The target is an antibiotic biosynthesis monooxygenase from Pseudomonas: MTSFEEFRATSHELLKELDAATIKMMMLVSAKEVSGPFWEDAAQRHHDAVDAWHSFLNIPTDFAANSPLP

The starting binder is a 119-residue nanobody: DVQLVESGGGLVQAGGSLRLSCAASGFTVSTRVMYWGRQAPGKGREWVSGISSRPDIAYYADSVKGRFTISRDNAKNTLYLQMNNLKPEDTALYYCARKKEPLSDKLYWGQGTQVTVSS

Modelled complex:
Amino acid sequence: MTSFEEFRATSHELLKELDAATIKMMMLVSAKEVSGPFWEDAAQRHHDAVDAWHSFLNIPTDFAANSPLP
Amino acid sequence: DVQLVESGGGLVQAGGSLRLSCAASGFTVSTRVMYWGRQAPGKGREWVSGISSRPDIAYYADSVKGRFTISRDNAKNTLYLQMNNLKPEDTALYYCARKKEPLSDKLYWGQGTQVTVSS
């Protein structure tokens, strides 16, 4: 598997979780359950998925210059 | 307060193995994106590996892929870096790190643990 193929596969896995977390939040909005423990967990799940996706795509600038992602 | 303390470094022959530990306090390791980085003399801090929190996915710099494994033990609130087939080029001060805030480019760093690989 090429370095680009590995990058694309990992990106896809992270995106799948972001999509699932977004869908869960949308379901709760439709049910007007926008508070309480179910909502708080769904919101945290979504927040974590966004952070994971962003962190994979954007190596923090506190590291020295990195090779471009494939 | 966020604190990161690395350990497990040392002197090892080329081809050898070491496991680094990063003991965390002030936050739960399993809920954060975590990193390993390293700094060789006269160079900047190089990114080595990262691990996301949900989903739990590890990823690596090309120079260490297939040789290093990042992991964590939630019961001990500790991040690990298993380093196999070590090379002299891996000689560096190794740091664990966490983003100061989600989506931030700024990091909390530990003090580092020295890894020296002799030929």

The site spans two helical stretches of the target, roughly Ser3 to Glu17 and Arg45 to Phe56, and the loop from Ile59 onward. The binder's CDR2 lies across both helical stretches, while CDR1 and CDR3 reach from the second onto the loop. Numbering is sequential along each chain and follows no antibody scheme. All structures and binding changes here are computed predictions, not experimental observations.

Each candidate is built on, and compared with, the best design so far, which I call the template. The first carries R54K and D105I, which in silico should lower affinity. In the template, binder Arg54 forms a salt bridge with target Asp48 and lies against target Arg45, while binder Asp105 touches target Thr61. The variant has no reliable pose, so I cannot say which mutation does the harm.

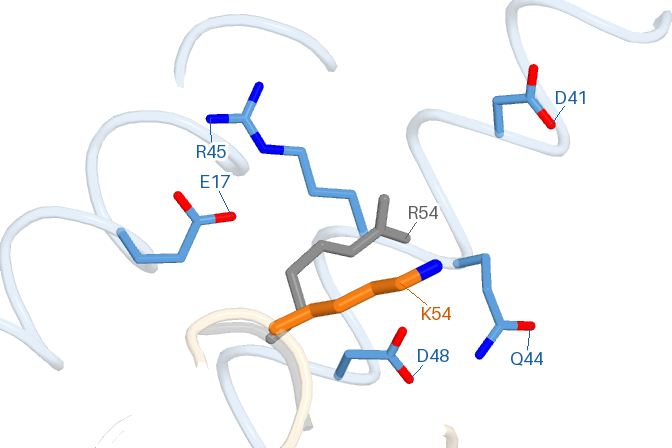
R54K near target Glu17, Arg45 and Asp48, with the old side chain gray, the new one orange and target residues blue. In every panel, a dashed line is a polar contact in that particular model; the description keeps to bonds found in a majority of the models.

After K106S, predicted binding is essentially unchanged, and the template stays. Lysine and serine both only graze target Asp62, so this CDR3 side chain seems to contribute little here.

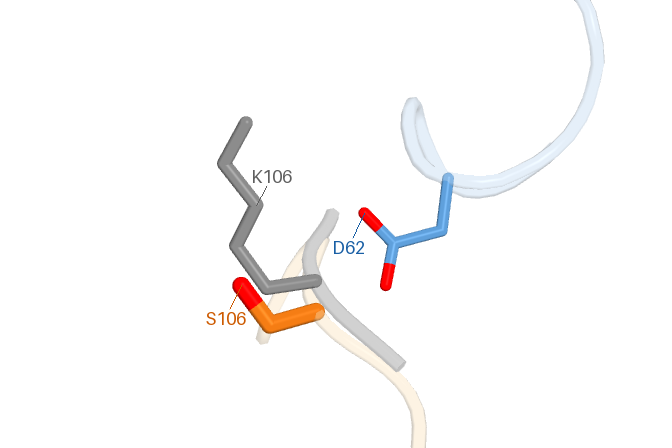
K106S beside target Asp62.

Together, S52D and L107I are expected to leave the binder holding on far less tightly. Binder Ser52 ordinarily touches target Ala52, and binder Leu107 nestles against target Pro60, Asp62 and Phe63, with a backbone hydrogen bond to that aspartate. A charge beside alanine could be costly, as could altered branching against the loop, but no dependable pose emerges to support either idea.

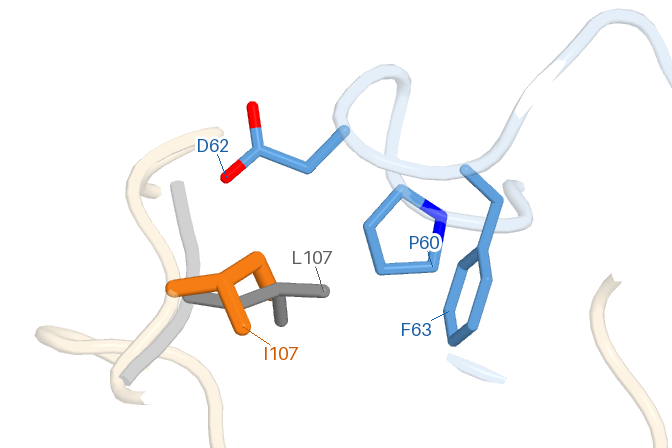
L107I laid onto the earlier design's pose, with target Pro60, Asp62 and Phe63.

The S52G variant keeps about the same modelled affinity and is not carried forward. Glycine gives up the contact with target Ala52, while binder Tyr59 gains a hydrogen bond to the backbone of target Ser55. Either the serine adds little or the new bond makes up for it.

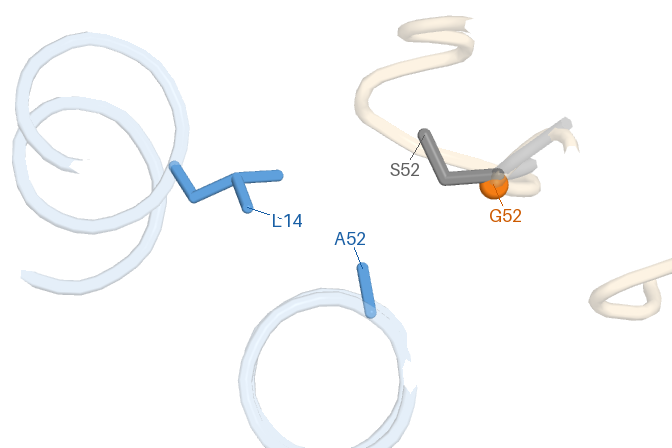
S52G with target Leu14 and Ala52.

In silico, Y59W should raise affinity. The tyrosine in CDR2 rests on target Phe56, and tryptophan keeps that contact while extending to target Ser55. Its larger ring system probably covers more of the end of this helix. This candidate becomes the template.

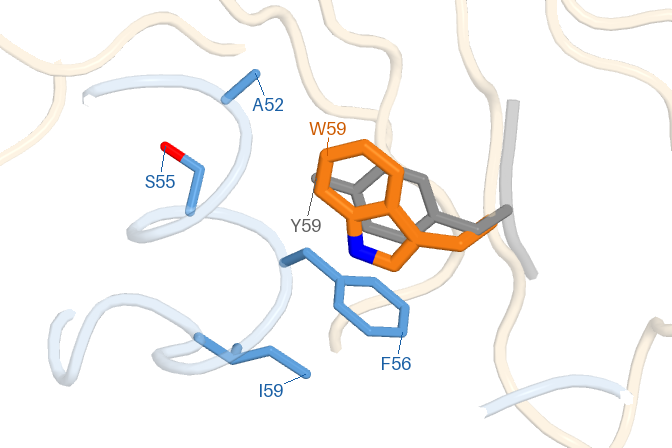
Y59W with target Ala52, Ser55, Phe56 and Ile59.

Predicted binding is reduced after D105W. In the template, binder Asp105 touches target Thr61, hydrogen bonds to its backbone and pairs main chain to main chain with target Asp62. Tryptophan leaves these for target His54. Elsewhere, binder Ile57 loses target Leu14, though binder Tyr35 gains a hydrogen bond to target Ser55. The new aromatic contact seems a poor trade for a polar grip on the loop.

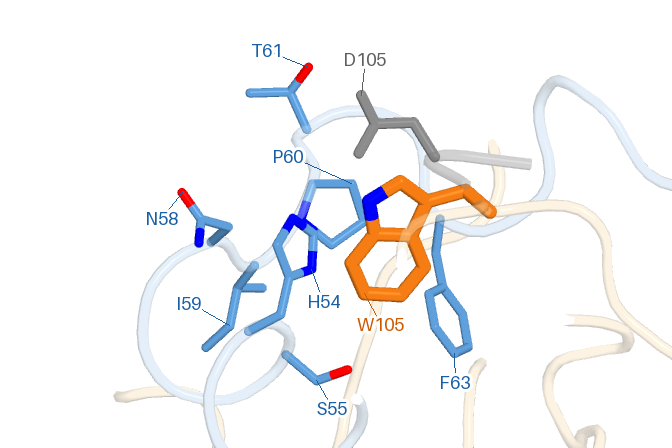
D105W with target His54, Ser55, Pro60 and Thr61.

W59H with L107H is expected to leave the binder much more loosely bound. There is no trustworthy pose, but both mutations put a more polar ring where a hydrophobic side chain met the target, at Phe56 in one case and at Pro60 and Phe63 in the other. Either could account for the loss.

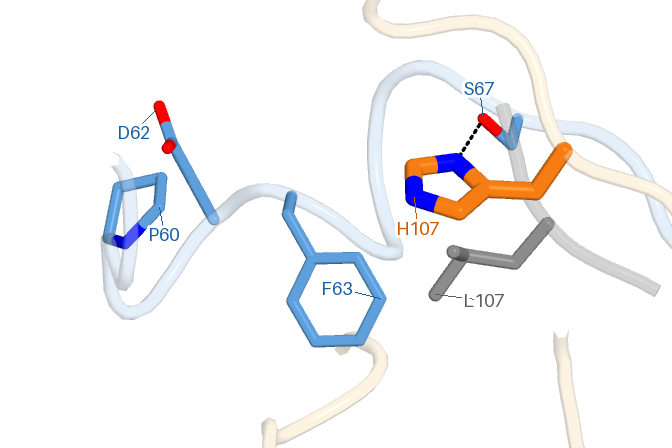
L107H with target Pro60, Asp62, Phe63 and Ser67.

The K99Y and L107D variant loses predicted affinity. Binder Lys99 had a salt bridge to target Asp51 and a hydrogen bond to target Ser55; tyrosine instead hydrogen bonds to target His54 and lies along target His54, Ser55 and Ile59. Binder Asp107 holds none of leucine's contacts, plausibly because a carboxylate suits neither the hydrophobic patch nor target Asp62. The pose shifts, bringing binder Tyr35 onto target Ile59 and binder Arg45 onto target Ser67, while binder Pro102 leaves target His47 and binder Trp109 leaves target Asp62. The effects of the two mutations cannot be separated.

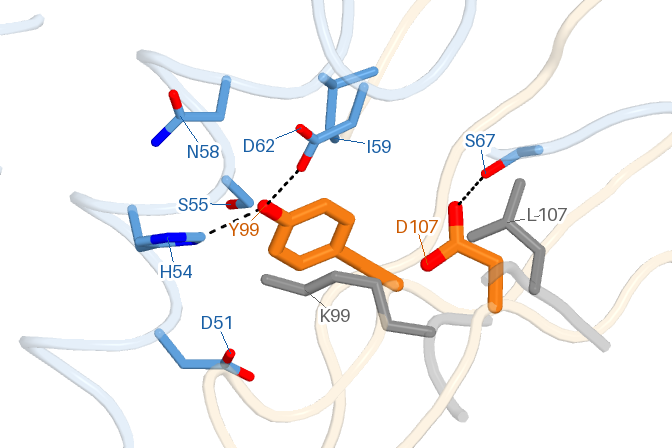
K99Y and L107D with target Asp51, His54, Ser55, Ile59 and Asp62.

In silico, P55Y should not appreciably alter affinity. The CDR2 proline touches target Leu14 and Glu17, and tyrosine retains only the glutamate. New hydrogen bonds, from binder Asp62 to target Ser3 and through the backbone between binder Leu103 and target Asp51, may offset that loss. The template keeps its proline.

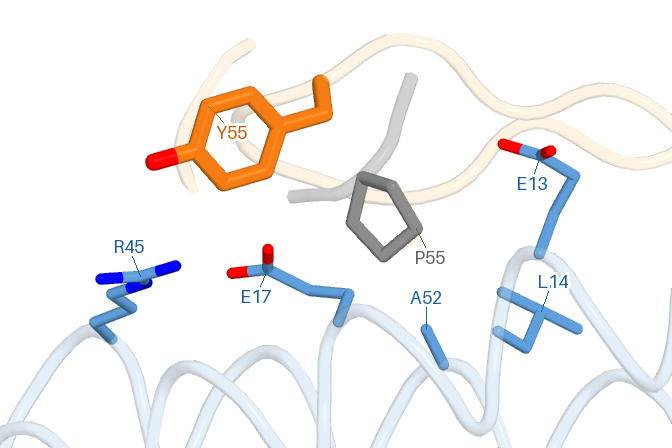
P55Y with target Glu13, Leu14 and Glu17.

After L107Y, computed binding is sharply reduced. Tyrosine still reaches target Asp62 and Phe63, but loses target Pro60 and the backbone hydrogen bond to Asp62, and binder Trp109 also comes off that aspartate. Binder Tyr35 picks up target Ser55 and binder Trp59 picks up target Ala52, evidently without compensating. I suspect the ring is too bulky to sit against the loop as leucine does.

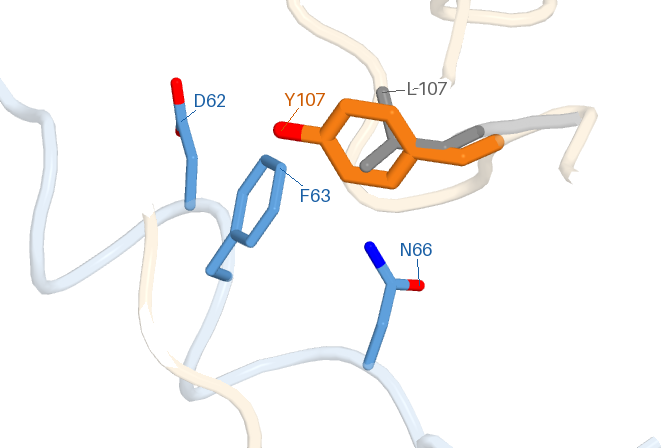
L107Y with target Asp62, Phe63 and Asn66, the old binder laid onto the new pose.

L107F is predicted to leave the binder less tightly bound. As with tyrosine, target Asp62 and Phe63 remain in contact, but the Pro60 contact, the backbone hydrogen bond and the support from binder Trp109 at Asp62 all go. Binder Tyr35 again hydrogen bonds to target Ser55. The shared losses point to the ring's shape, with the hydroxyl perhaps explaining why tyrosine fares worse.

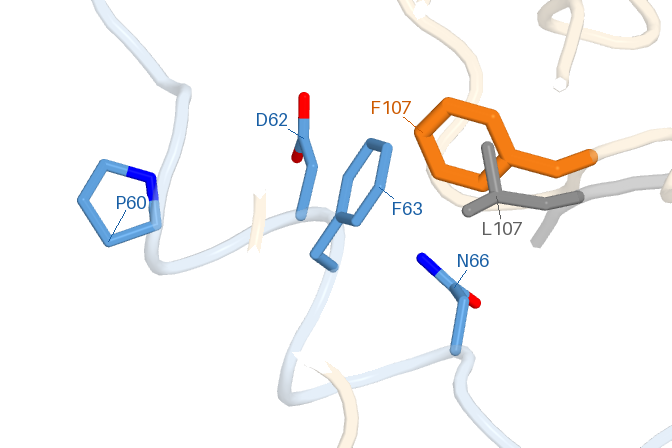
L107F with target Pro60, Asp62, Phe63 and Asn66.

The I57H and W59V variant loses a great deal of modelled affinity. In the template, binder Ile57 covers target Glu13 and Leu14, and binder Trp59 covers target Ser55 and Phe56. A more polar residue and a much smaller one could loosen CDR2 on both helical stretches, but without a reliable pose that remains conjecture.

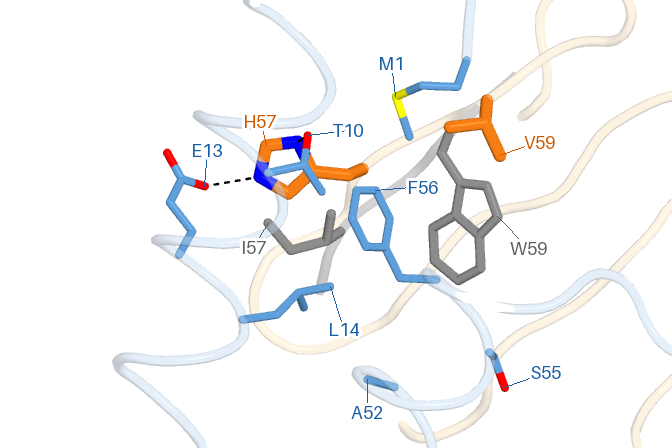
I57H and W59V with target Glu13, Leu14, Ser55 and Phe56.

In silico, S52I should increase affinity. Where serine touched only target Ala52, isoleucine spans target Ala52 and Leu14, apparently filling a hydrophobic gap between the helices. Its CDR2 neighbours adjust: Arg54 gains a salt bridge to target Glu17, Pro55 reaches target Glu13, and Ile57 trades target Glu13 for Thr10. S52I joins Y59W in the template.

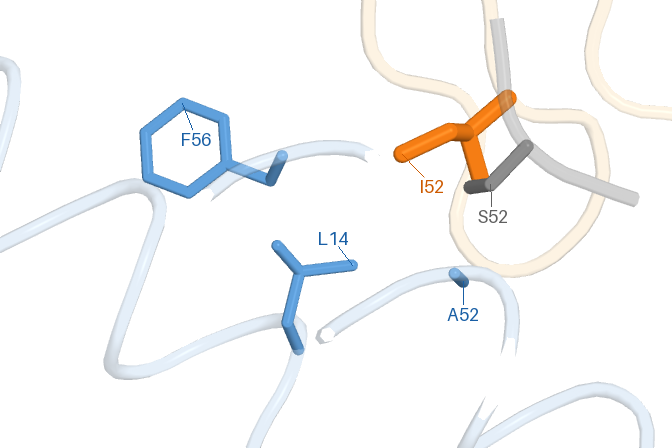
S52I with target Leu14, Ala52 and Phe56.

Predicted binding after V33I and A58S is about unchanged, so the template stands. In CDR1, valine touches target Ser55, whereas isoleucine meets target Asp51 and Ala52, which looks like an even exchange. Binder position 58 makes no lasting target contact as either alanine or serine.

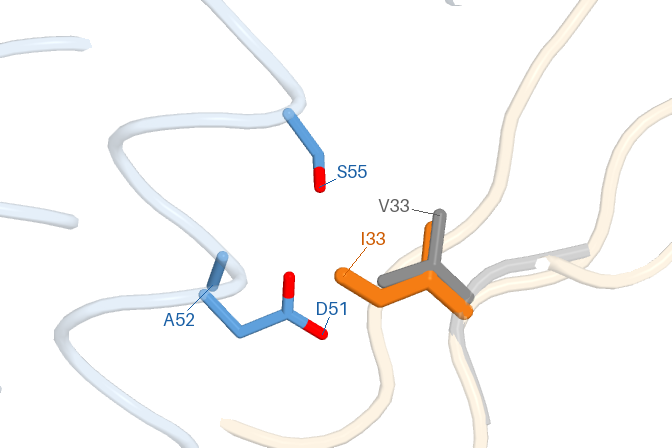
V33I with target Asp51, Ala52 and Ser55.

V33I alone is expected to leave the binder holding on about as tightly, and is not adopted here. Its contacts move in the same way, from target Ser55 to Asp51 and Ala52, which suggests that A58S was not masking a benefit.

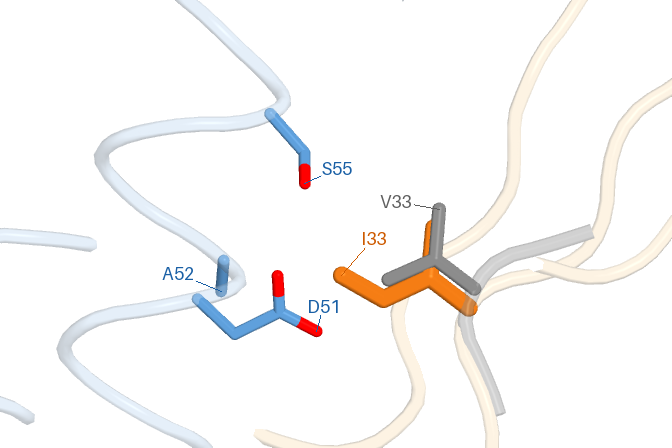
V33I beside target Asp51, Ala52 and Ser55.

The I52W and L107K variant suffers a large predicted loss of affinity. It replaces the isoleucine bridging target Leu14 and Ala52 with a much bigger residue, and the leucine against target Pro60 and Phe63 with a charged one. Both are plausible liabilities, but the complex is too uncertain to show what gives way.

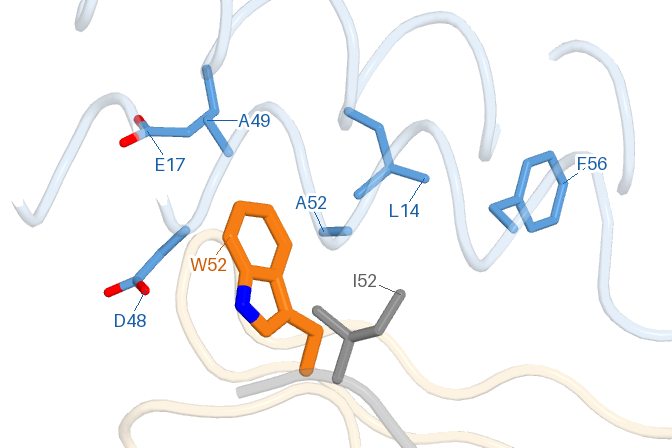
I52W with target Leu14, Asp48, Ala49 and Ala52.

In silico, I52Y should lower affinity greatly. Tyrosine keeps target Ala52 but leaves target Leu14 for Asp48 and Ala49, hydrogen bonding to the latter's backbone. Binder Ile57 loses target Thr10 and binder Trp109 loses its hydrogen bond to target Asp62, although binder Val33 and Tyr35 gain contacts with target Ala52 and Ser55, respectively. A compact bridge between the helices seems worth more than a large ring lying along just one.

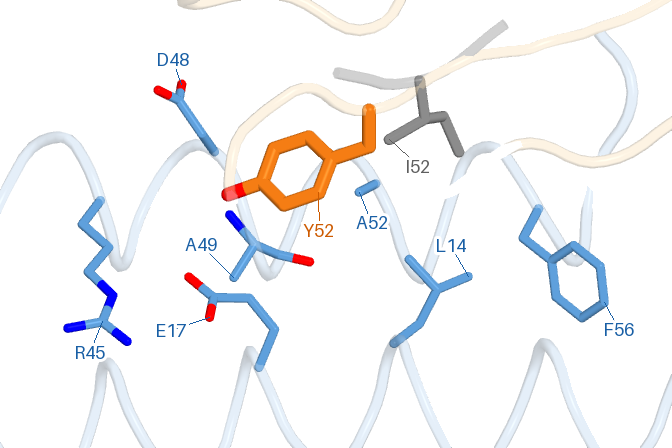
I52Y with target Leu14, Asp48, Ala49 and Ala52.

After Y35F, computed binding is much the same. Either ring sits against target Pro60 and Phe63, so the hydroxyl looks dispensable, even though binder Trp109 loses its hydrogen bond to target Asp62. The template retains tyrosine.

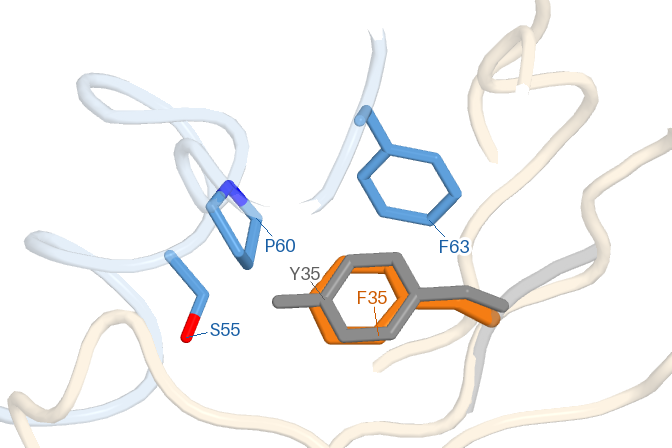
Y35F with target Ser55, Pro60 and Phe63.

V33I with S53P is predicted to leave the binder more tightly bound, and both are kept. Binder Ile33 again exchanges target Ser55 for Asp51 and Ala52, while binder position 53 has no persistent target contact before or after. Since V33I alone was neutral, the gain appears to need the proline, by itself or in partnership. The contacts do not explain why, though proline may stiffen CDR2 in a useful conformation.

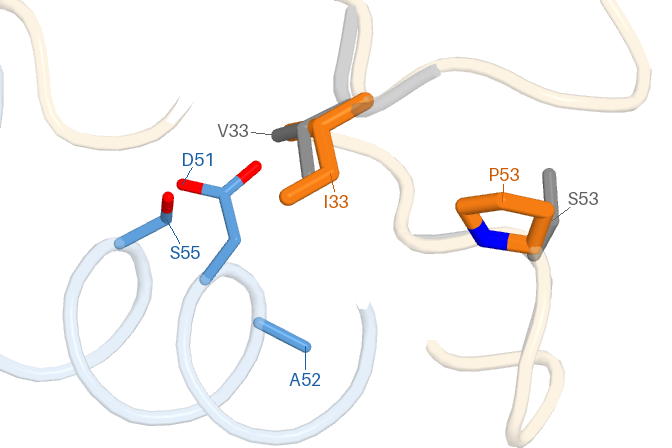
V33I and S53P with target Asp51, Ala52 and Ser55.

The best design overall carries V33I, S52I, S53P and Y59W, and is predicted to bind far better than the starting nanobody: DVQLVESGGGLVQAGGSLRLSCAASGFTVSTRIMYWGRQAPGKGREWVSGIIPRPDIAWYADSVKGRFTISRDNAKNTLYLQMNNLKPEDTALYYCARKKEPLSDKLYWGQGTQVTVSS

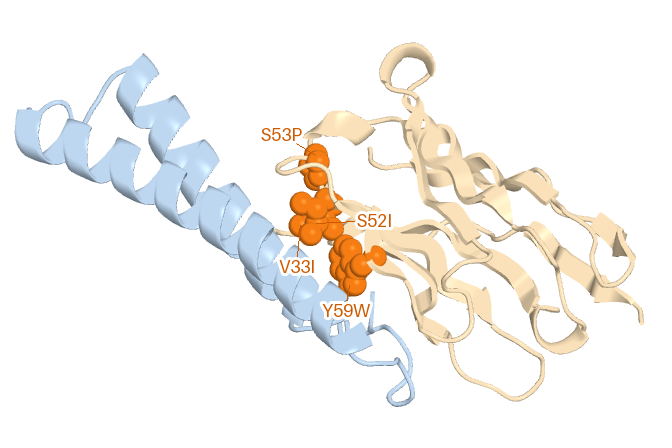
The whole final complex, with the target pale blue, the binder pale orange and side chains that differ from the start as orange spheres.

Against this target, the predictions favor hydrophobic side chains of well-matched size, with polar contacts around them. In CDR2, that means isoleucine at 52 to bridge target Leu14 and Ala52, tryptophan at 59 over target Phe56, and proline at 53, at least alongside isoleucine at 33 in CDR1. On the target loop, they favor leucine at binder position 107 against Pro60 and Phe63, aspartate at binder position 105 to hydrogen bond with Thr61, and either tyrosine or phenylalanine at binder position 35. In the final model, binder Trp47 and Trp109 also line this loop, and binder Arg54, Lys65 and Lys99 pair with target Glu17, Glu6 and Asp51, respectively, though no single mutation tests these contacts.

The clearest things to avoid are tyrosine at binder position 52, tyrosine or phenylalanine at 107, and tryptophan at 105. Charged residues at 52 or 107 and smaller residues at 59 also fare badly, but only appear alongside other mutations. Added bulk is favored where it extends an existing contact, and tends to cost predicted affinity where it disturbs the bridge between the helices or the backbone hydrogen bonds to the loop.